Client: The target is Terminal repeat-encoded protein: MDNIKGIIVTTTCANFKEGGILIINKDLTSLPLEEALERIEIGLETNSNIKLPHKDNKGYSIILPSSIVGYDVHIEEEEL

The starting nanobody is: QVQLQESGGGLVQPGGSLRLSCAASGFMDDYTRFSWVRQAPGEGREWVSYIFDADPTTYYADSVKGRFTIARDNVKNTLYLLMDSLKSDDTAVYYCARREYKRVKLVIRMKFAVWGQGTQVTVSS

A model of the two together, with the target as the first chain:
Amino acid sequence: MDNIKGIIVTTTCANFKEGGILIINKDLTSLPLEEALERIEIGLETNSNIKLPHKDNKGYSIILPSSIVGYDVHIEEEEL
Amino acid sequence: QVQLQESGGGLVQPGGSLRLSCAASGFMDDYTRFSWVRQAPGEGREWVSYIFDADPTTYYADSVKGRFTIARDNVKNTLYLLMDSLKSDDTAVYYCARREYKRVKLVIRMKFAVWGQGTQVTVSS
């Protein structure tokens, strides 16, 4: 099974990070990345805000679904 | 095309148990993901649990960990959600969702998603 390494979200200019790209990985959120992906997809499909807890669990990020242009899921092979 | 049919909802007392079923049709491959999502009255849809078709690893929302179990029967093409120790907060319409992805090298992208009609679960004293 391929593991999710990160989710690269392309956003509008409203809240630029690294030129309109938000990188969702283990440094951003304490969620398993599979759960973060589910929240993004539900948010997009239902036009609902996407809430991701920070890595330290002392805050959270809110991503407006209207700000998302697209996203890519980056995986890594499980060849051990 | 792919269709999903949920069943197994109903009225149950707190502490009770239910098993939801989601019958799926069509071809499934390694990049098919199934999930259960619920919607309580007056609220948005909340993710509950998911499983990838090719990986038996299961994931659960914190609110249901230890009480709910997602399982899949590949022979019957059926996804299950086993719900134990039900609480009034679990009252919701429960949807089954299927998402298909396309893989290009080390990137996957969603091709489409299909939702079922939903099944009502009511937990009341």
């Amino acid at each position: 099974m391929d593991n999710i390494k990160g989710i690269i979200v392309t956003t509008t200019c409203a809240n630029f990070k690294e030129g309109g790209i938000l990188i969702i990985n283990k440094d951003l959120t304490s969620l398993p990345l599979e759960e973060a992906l589910e929240r993004i997809e539900i948010g997009l499909e239902t036009n609902s805000n996407i809430k991701l807890p920070h890595k330290d669990n002392k805050g959270y990020s809110i991503i407006l679904p209207s700000s998302i242009v697209g996203y890519d899921v980056h995986i890594e092979e499980e060849e051990l | 095309q792919v269709q999903l049919q949920e069943s197994g909802g109903g009225l149950v007392q707190p502490g009770g148990s239910l098993r939801l079923s989601c019958a799926a049709s069509g071809f499934m491959d390694d990049y098919t993901r199934f999930s259960w999502v619920r919607q309580a009255p007056g609220e948005g849809r909340e993710w509950v649990s998911y499983i990838f078709d090719a990986d038996p690893t299961t994931y659960y929302a914190d609110s249901v960990k230890g009480r709910f179990t997602i399982a899949r029967d590949n022979v019957k093409n059926t996804l299950y959600l086993l719900m134990d120790s039900l609480k009034s907060d679990d009252t919701a319409v429960y949807y089954c969702a299927r998402r298909e992805y396309k893989r290009v090298k080390l990137v996957i992208r969603m091709k489409f998603a299909v939702w079922g009609q939903g099944t009502q679960v009511t937990v009341s004293s």

What is the site like?

Consultant: With each chain numbered sequentially, the target offers a helical face bearing acidic E34, E35, E38, E41 and E45 around hydrophobic L37 and I42, plus a strand from Y71 to I75. All structures and outcomes here come from prediction, with nothing measured in an assay.

Client: Round 1 makes the edit M110L in the binder's CDR3. What happens?

Consultant: It is predicted to bind more tightly and becomes the baseline. The starting design has no reliable placement, whereas this one docks with L110 grazing target E41, E45 and Y71. Leucine, less flexible than methionine, may help settle the loop.

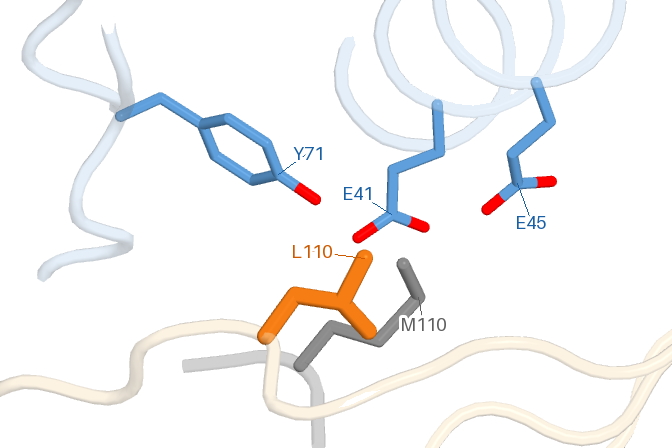
M110L is shown with the old side chain gray, the new one orange, and target E41, E45 and Y71 blue. Dashes in these pictures mark polar contacts in a single prediction; the text follows the consensus of the predictions, so the two can differ.

Client: And D53W+L106N in round 2?

Consultant: Predicted binding tightens, so both carry forward. Position 53 in CDR2 makes no lasting contact either way. N106 keeps the backbone hydrogen bond to target I75 but loses leucine's packing there. Binder D55 no longer sits near target E78, which may relieve repulsion.

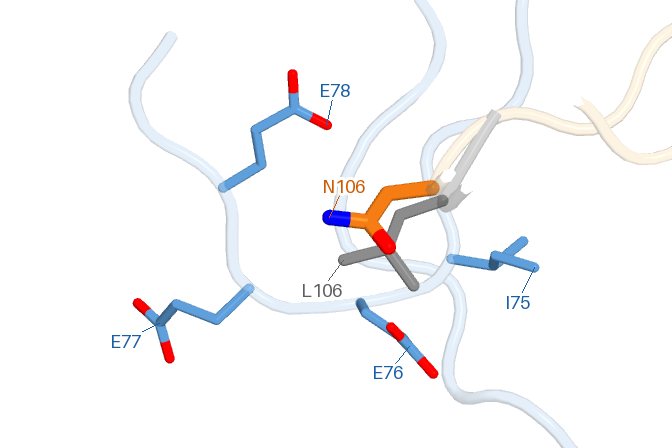
L106N is shown with target I75 through E78.

Client: Round 3 is R33L+D55F.

Consultant: The pair is predicted to bind far more weakly, with no dependable pose. In the baseline, CDR1's R33 forms salt bridges with target E38 and E41, while D55 hydrogen-bonds to the backbone of target M1. Neither hydrophobic replacement can make those bonds, so either could be responsible.

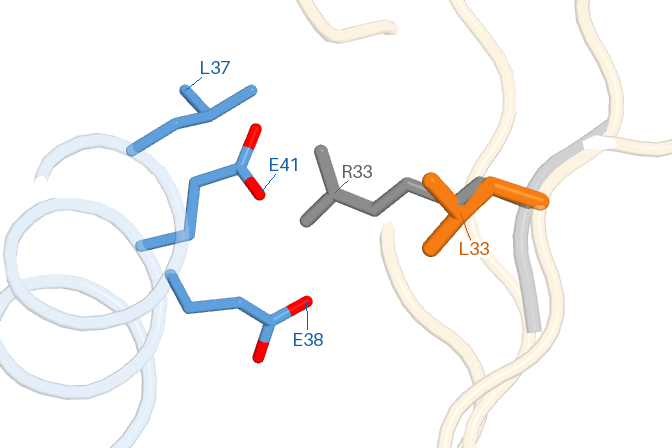
R33L is laid onto the earlier pose beside target L37, E38 and E41.

Client: What about D55G+I108L in round 4?

Consultant: Much weaker binding is predicted. G55 lets go of target M1, and binder R33 loses both salt bridges. L108 preserves isoleucine's contacts with target V73 and I75, so suspicion leans toward the glycine.

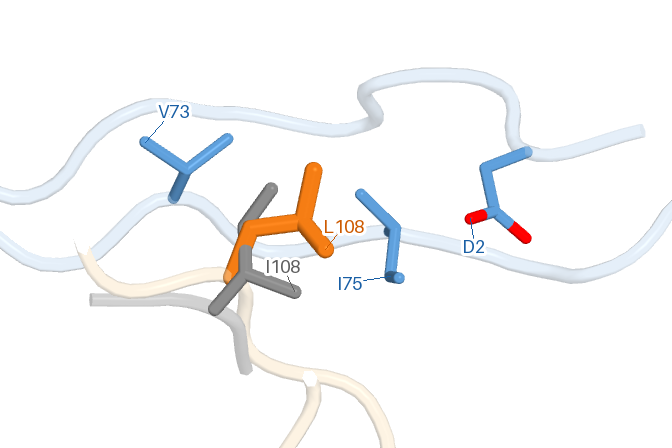
I108L is shown with target D2, V73 and I75.

Client: Round 5 brings F52S+R103K.

Consultant: This is also predicted to bind far more weakly. K103 retains arginine's contacts with target D2 and I75, but the small S52 gives up phenylalanine's packing against target M1. Binder R33 again loses its bridges, suggesting that CDR2 helps position it.

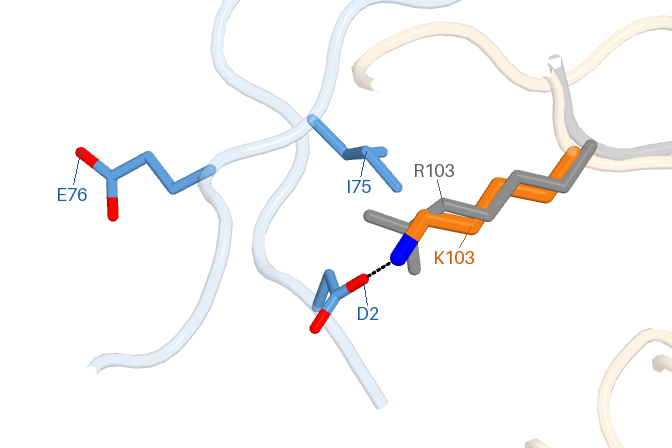
R103K is shown with target D2, I75 and E76.

Client: How does R99Q+N106F fare in round 6?

Consultant: Predicted binding drops sharply, and the placement becomes uncertain. The baseline's R99, in CDR3, bridges target E38, E41 and E45, which neutral glutamine cannot do. That seems the likelier cause, as N106 bonds to target I75 through its backbone.

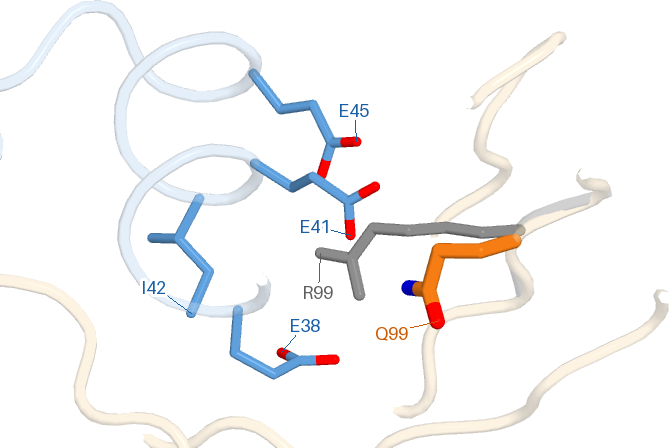
R99Q is laid onto the earlier pose beside target E38, E41, I42 and E45.

Client: Round 7 pairs T57D+I108L.

Consultant: The design is predicted to bind more tightly, making it the new baseline. Neither residue at 57 holds a target contact. L108 keeps the backbone bond to target V73 and still rests against target I75, though no longer against V73. Binder N106 now packs against I75 too. These small shifts don't identify which edit helps, but they make D55G the likelier problem in round 4.

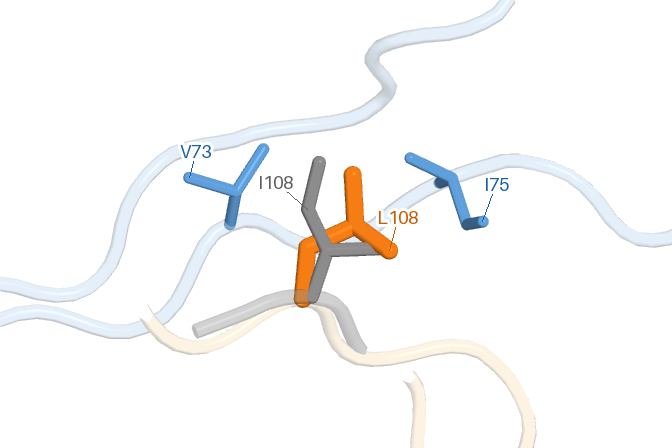
I108L is shown with target V73 and I75.

Client: And R103K+V107I in round 8?

Consultant: Predicted binding is about the same, so the baseline stays. K103 adds a salt bridge to target E77 without evident benefit, and I107 lies against target D72 and H74 just as valine does.

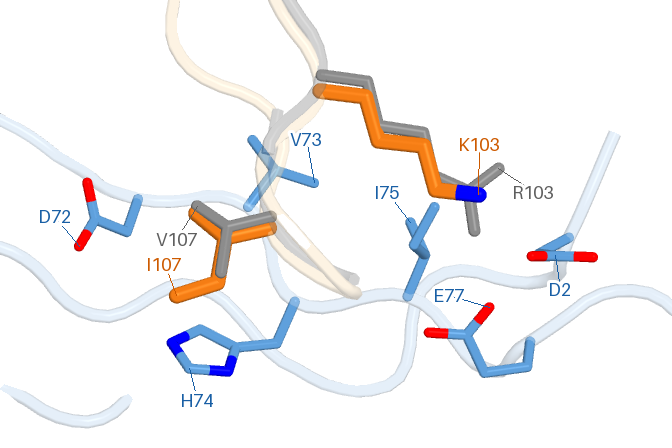
V107I and R103K are shown with target D2, D72 through I75, and E77.

Client: Round 9 is R99K+L108I.

Consultant: It is predicted to bind much more weakly. K99 keeps the glutamate bridges and I108 keeps its backbone bond, yet binder N106, A113 and W115 lose their packing against target I75, E45 and I42, respectively. Perhaps arginine's broad, flat tip sets a geometry that lysine cannot, though the reversal at 108 may contribute.

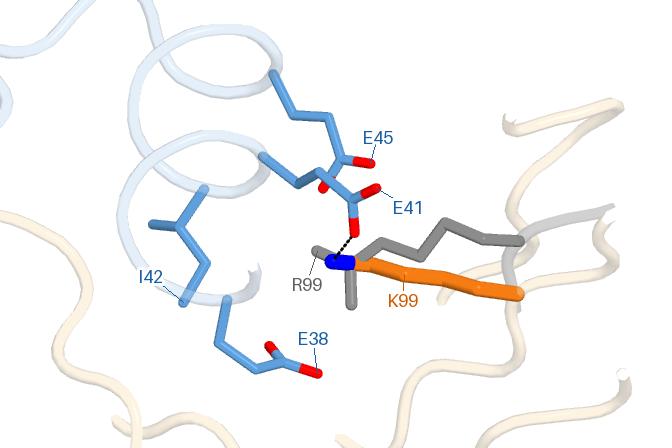
R99K is shown with target E38, E41, I42 and E45.

Client: What does Y59R+Y101F do in round 10?

Consultant: Binding is predicted to weaken. R59 trades tyrosine's packing against target E34 for a glancing touch on target P32, and F101 lacks the hydroxyl that bonds to target E41. Binder R33 and R99 also lose bridges to target E41 and E45, respectively. Either tyrosine could matter.

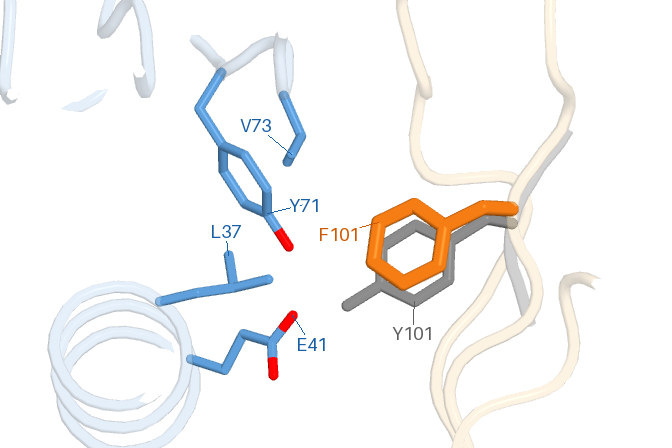
Y101F is shown with target L37, E41, Y71 and V73.

Client: Round 11 has N106I alone.

Consultant: There is essentially no change in predicted binding. Packing against target I75 goes, but the backbone hydrogen bond to it persists, and that bond needs no particular side chain.

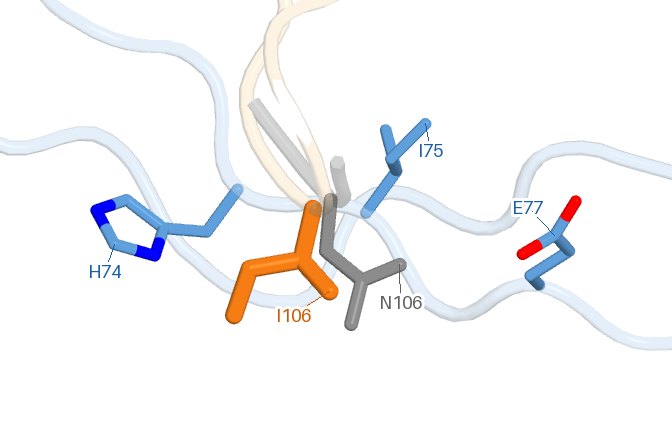
N106I is shown with target H74, I75 and E77.

Client: And S35I+R99Y in round 12?

Consultant: That variant is predicted to bind far more weakly. Isoleucine touches target E38 but cannot supply serine's hydrogen bond, and Y99 leans on target E41 without any salt bridge. Binder Y59, A113 and W115 lose packing as well.

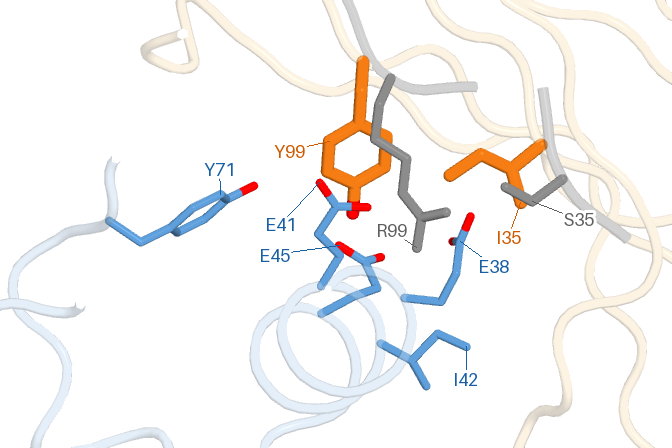
R99Y and S35I are shown with target E38, E41, I42, E45 and Y71.

Client: Round 13 takes R99Y by itself.

Consultant: Predicted binding is again much weaker, and no reliable pose emerges. This edit alone is enough to do the damage, plausibly because it removes the positive charge amid target E38, E41 and E45.

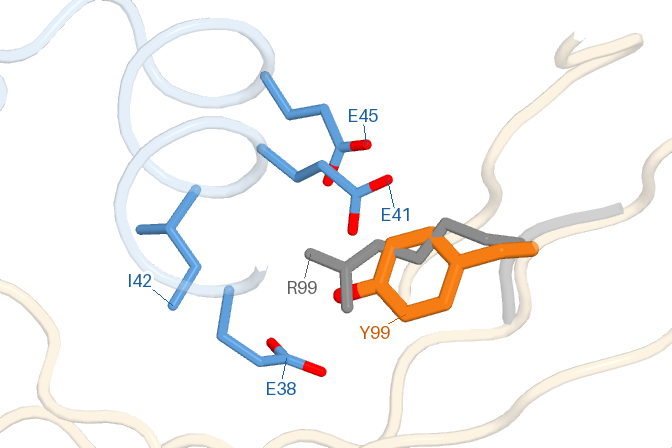
R99Y is laid onto the earlier pose beside target E38, E41, I42 and E45.

Client: What about A54S+V107I in round 14?

Consultant: It is predicted to bind about as tightly as the baseline. Position 54 has no stable contact before or after, and isoleucine at 107 again matches valine against target D72 and H74.

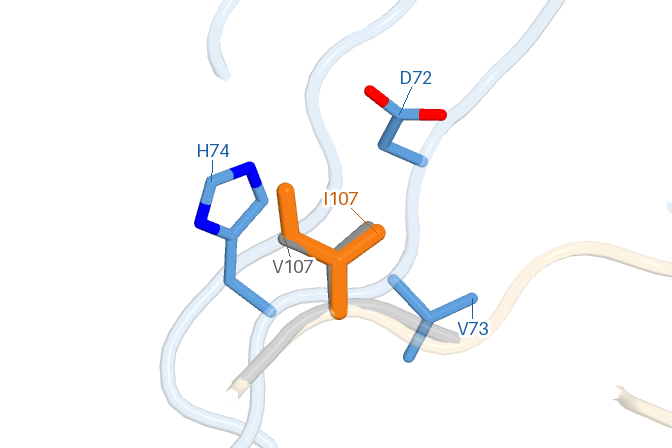
V107I is shown with target D72, V73 and H74.

Client: Round 15 combines R99K+V107Y.

Consultant: The combination is predicted to bind more weakly. Y107 still meets target D72 and H74, but K99 misses target E45. Binder N106, A113 and W115 lose the same packing as in round 9, which points toward the shared lysine without isolating it.

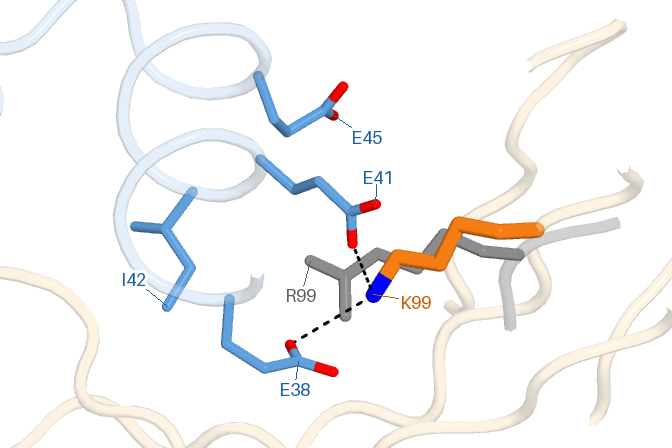
R99K is shown with target E38, E41, I42 and E45.

Client: And N106L in round 16?

Consultant: Predicted binding holds level. The restored leucine keeps the backbone bond and touches target I75 and E77, while binder D57 comes near the like-charged target E78. This suggests that asparagine's side chain contributes little here.

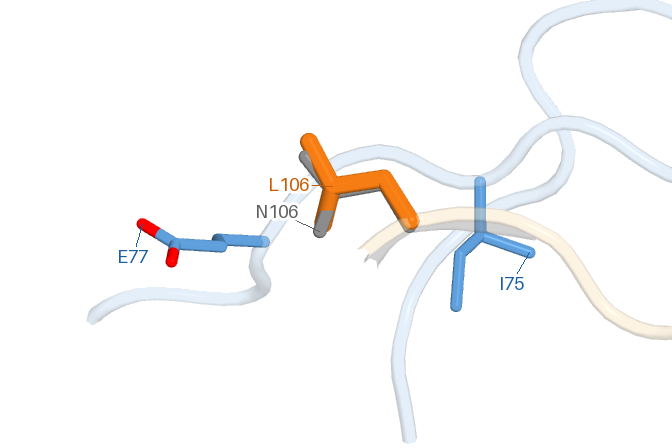
N106L is shown with target I75 and E77.

Client: Round 17 is S35K+N106I.

Consultant: It is predicted to bind far more weakly. K35 replaces serine's hydrogen bond with salt bridges to target E38 and E41, but binder A113 and W115 lose packing against target E45 and I42. I106 keeps its backbone bond and makes little difference alone, so lysine is the likely cause, perhaps being too long for this spot.

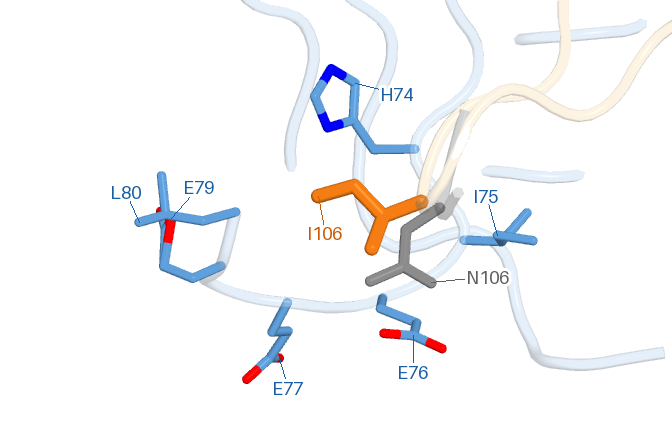
N106I is shown with target H74 through E77, E79 and L80.

Client: Which design is best overall?

Consultant: The round 7 baseline, carrying D53W+T57D+L106N+I108L+M110L, is predicted to bind far more tightly than the start, with a confidently modelled interface. Its sequence is: QVQLQESGGGLVQPGGSLRLSCAASGFMDDYTRFSWVRQAPGEGREWVSYIFWADPDTYYADSVKGRFTIARDNVKNTLYLLMDSLKSDDTAVYYCARREYKRVKNVLRLKFAVWGQGTQVTVSS

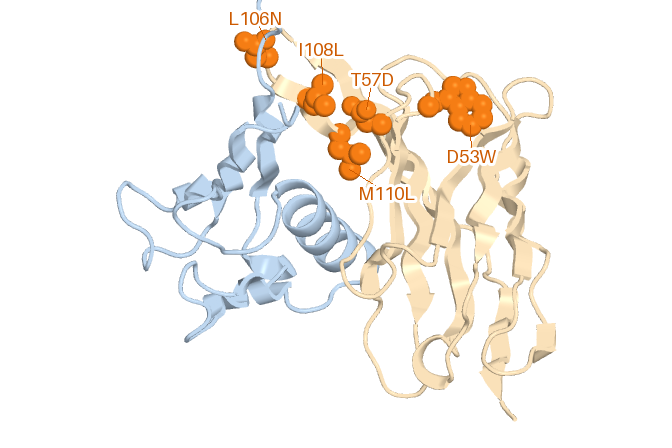
The final complex has the target pale blue, the binder pale orange, and side chains that differ from the start as orange spheres.

Client: So what does this target want from a binder?

Consultant: The predictions favor arginines at binder 33 and 99 facing the helix's glutamates, supported by a small S35 hydrogen-bonding to target E38 and Y101 to target E41. Around them, binder V37, W47, Y50, Y59, A113 and W115 cover the helix with aromatic and aliphatic surfaces.

Along the strand, they favor backbone pairing from binder 106 and 108 to target I75 and V73, with R109 bridging target D72 and L110 against target Y71. Side chains have some freedom here: asparagine, isoleucine or leucine at 106, and valine or isoleucine at 107.

They argue against replacing R99, even with lysine, against enlarging S35, and more tentatively against disturbing binder F52 or D55. Added salt bridges appear to be no substitute for snug packing on the helix.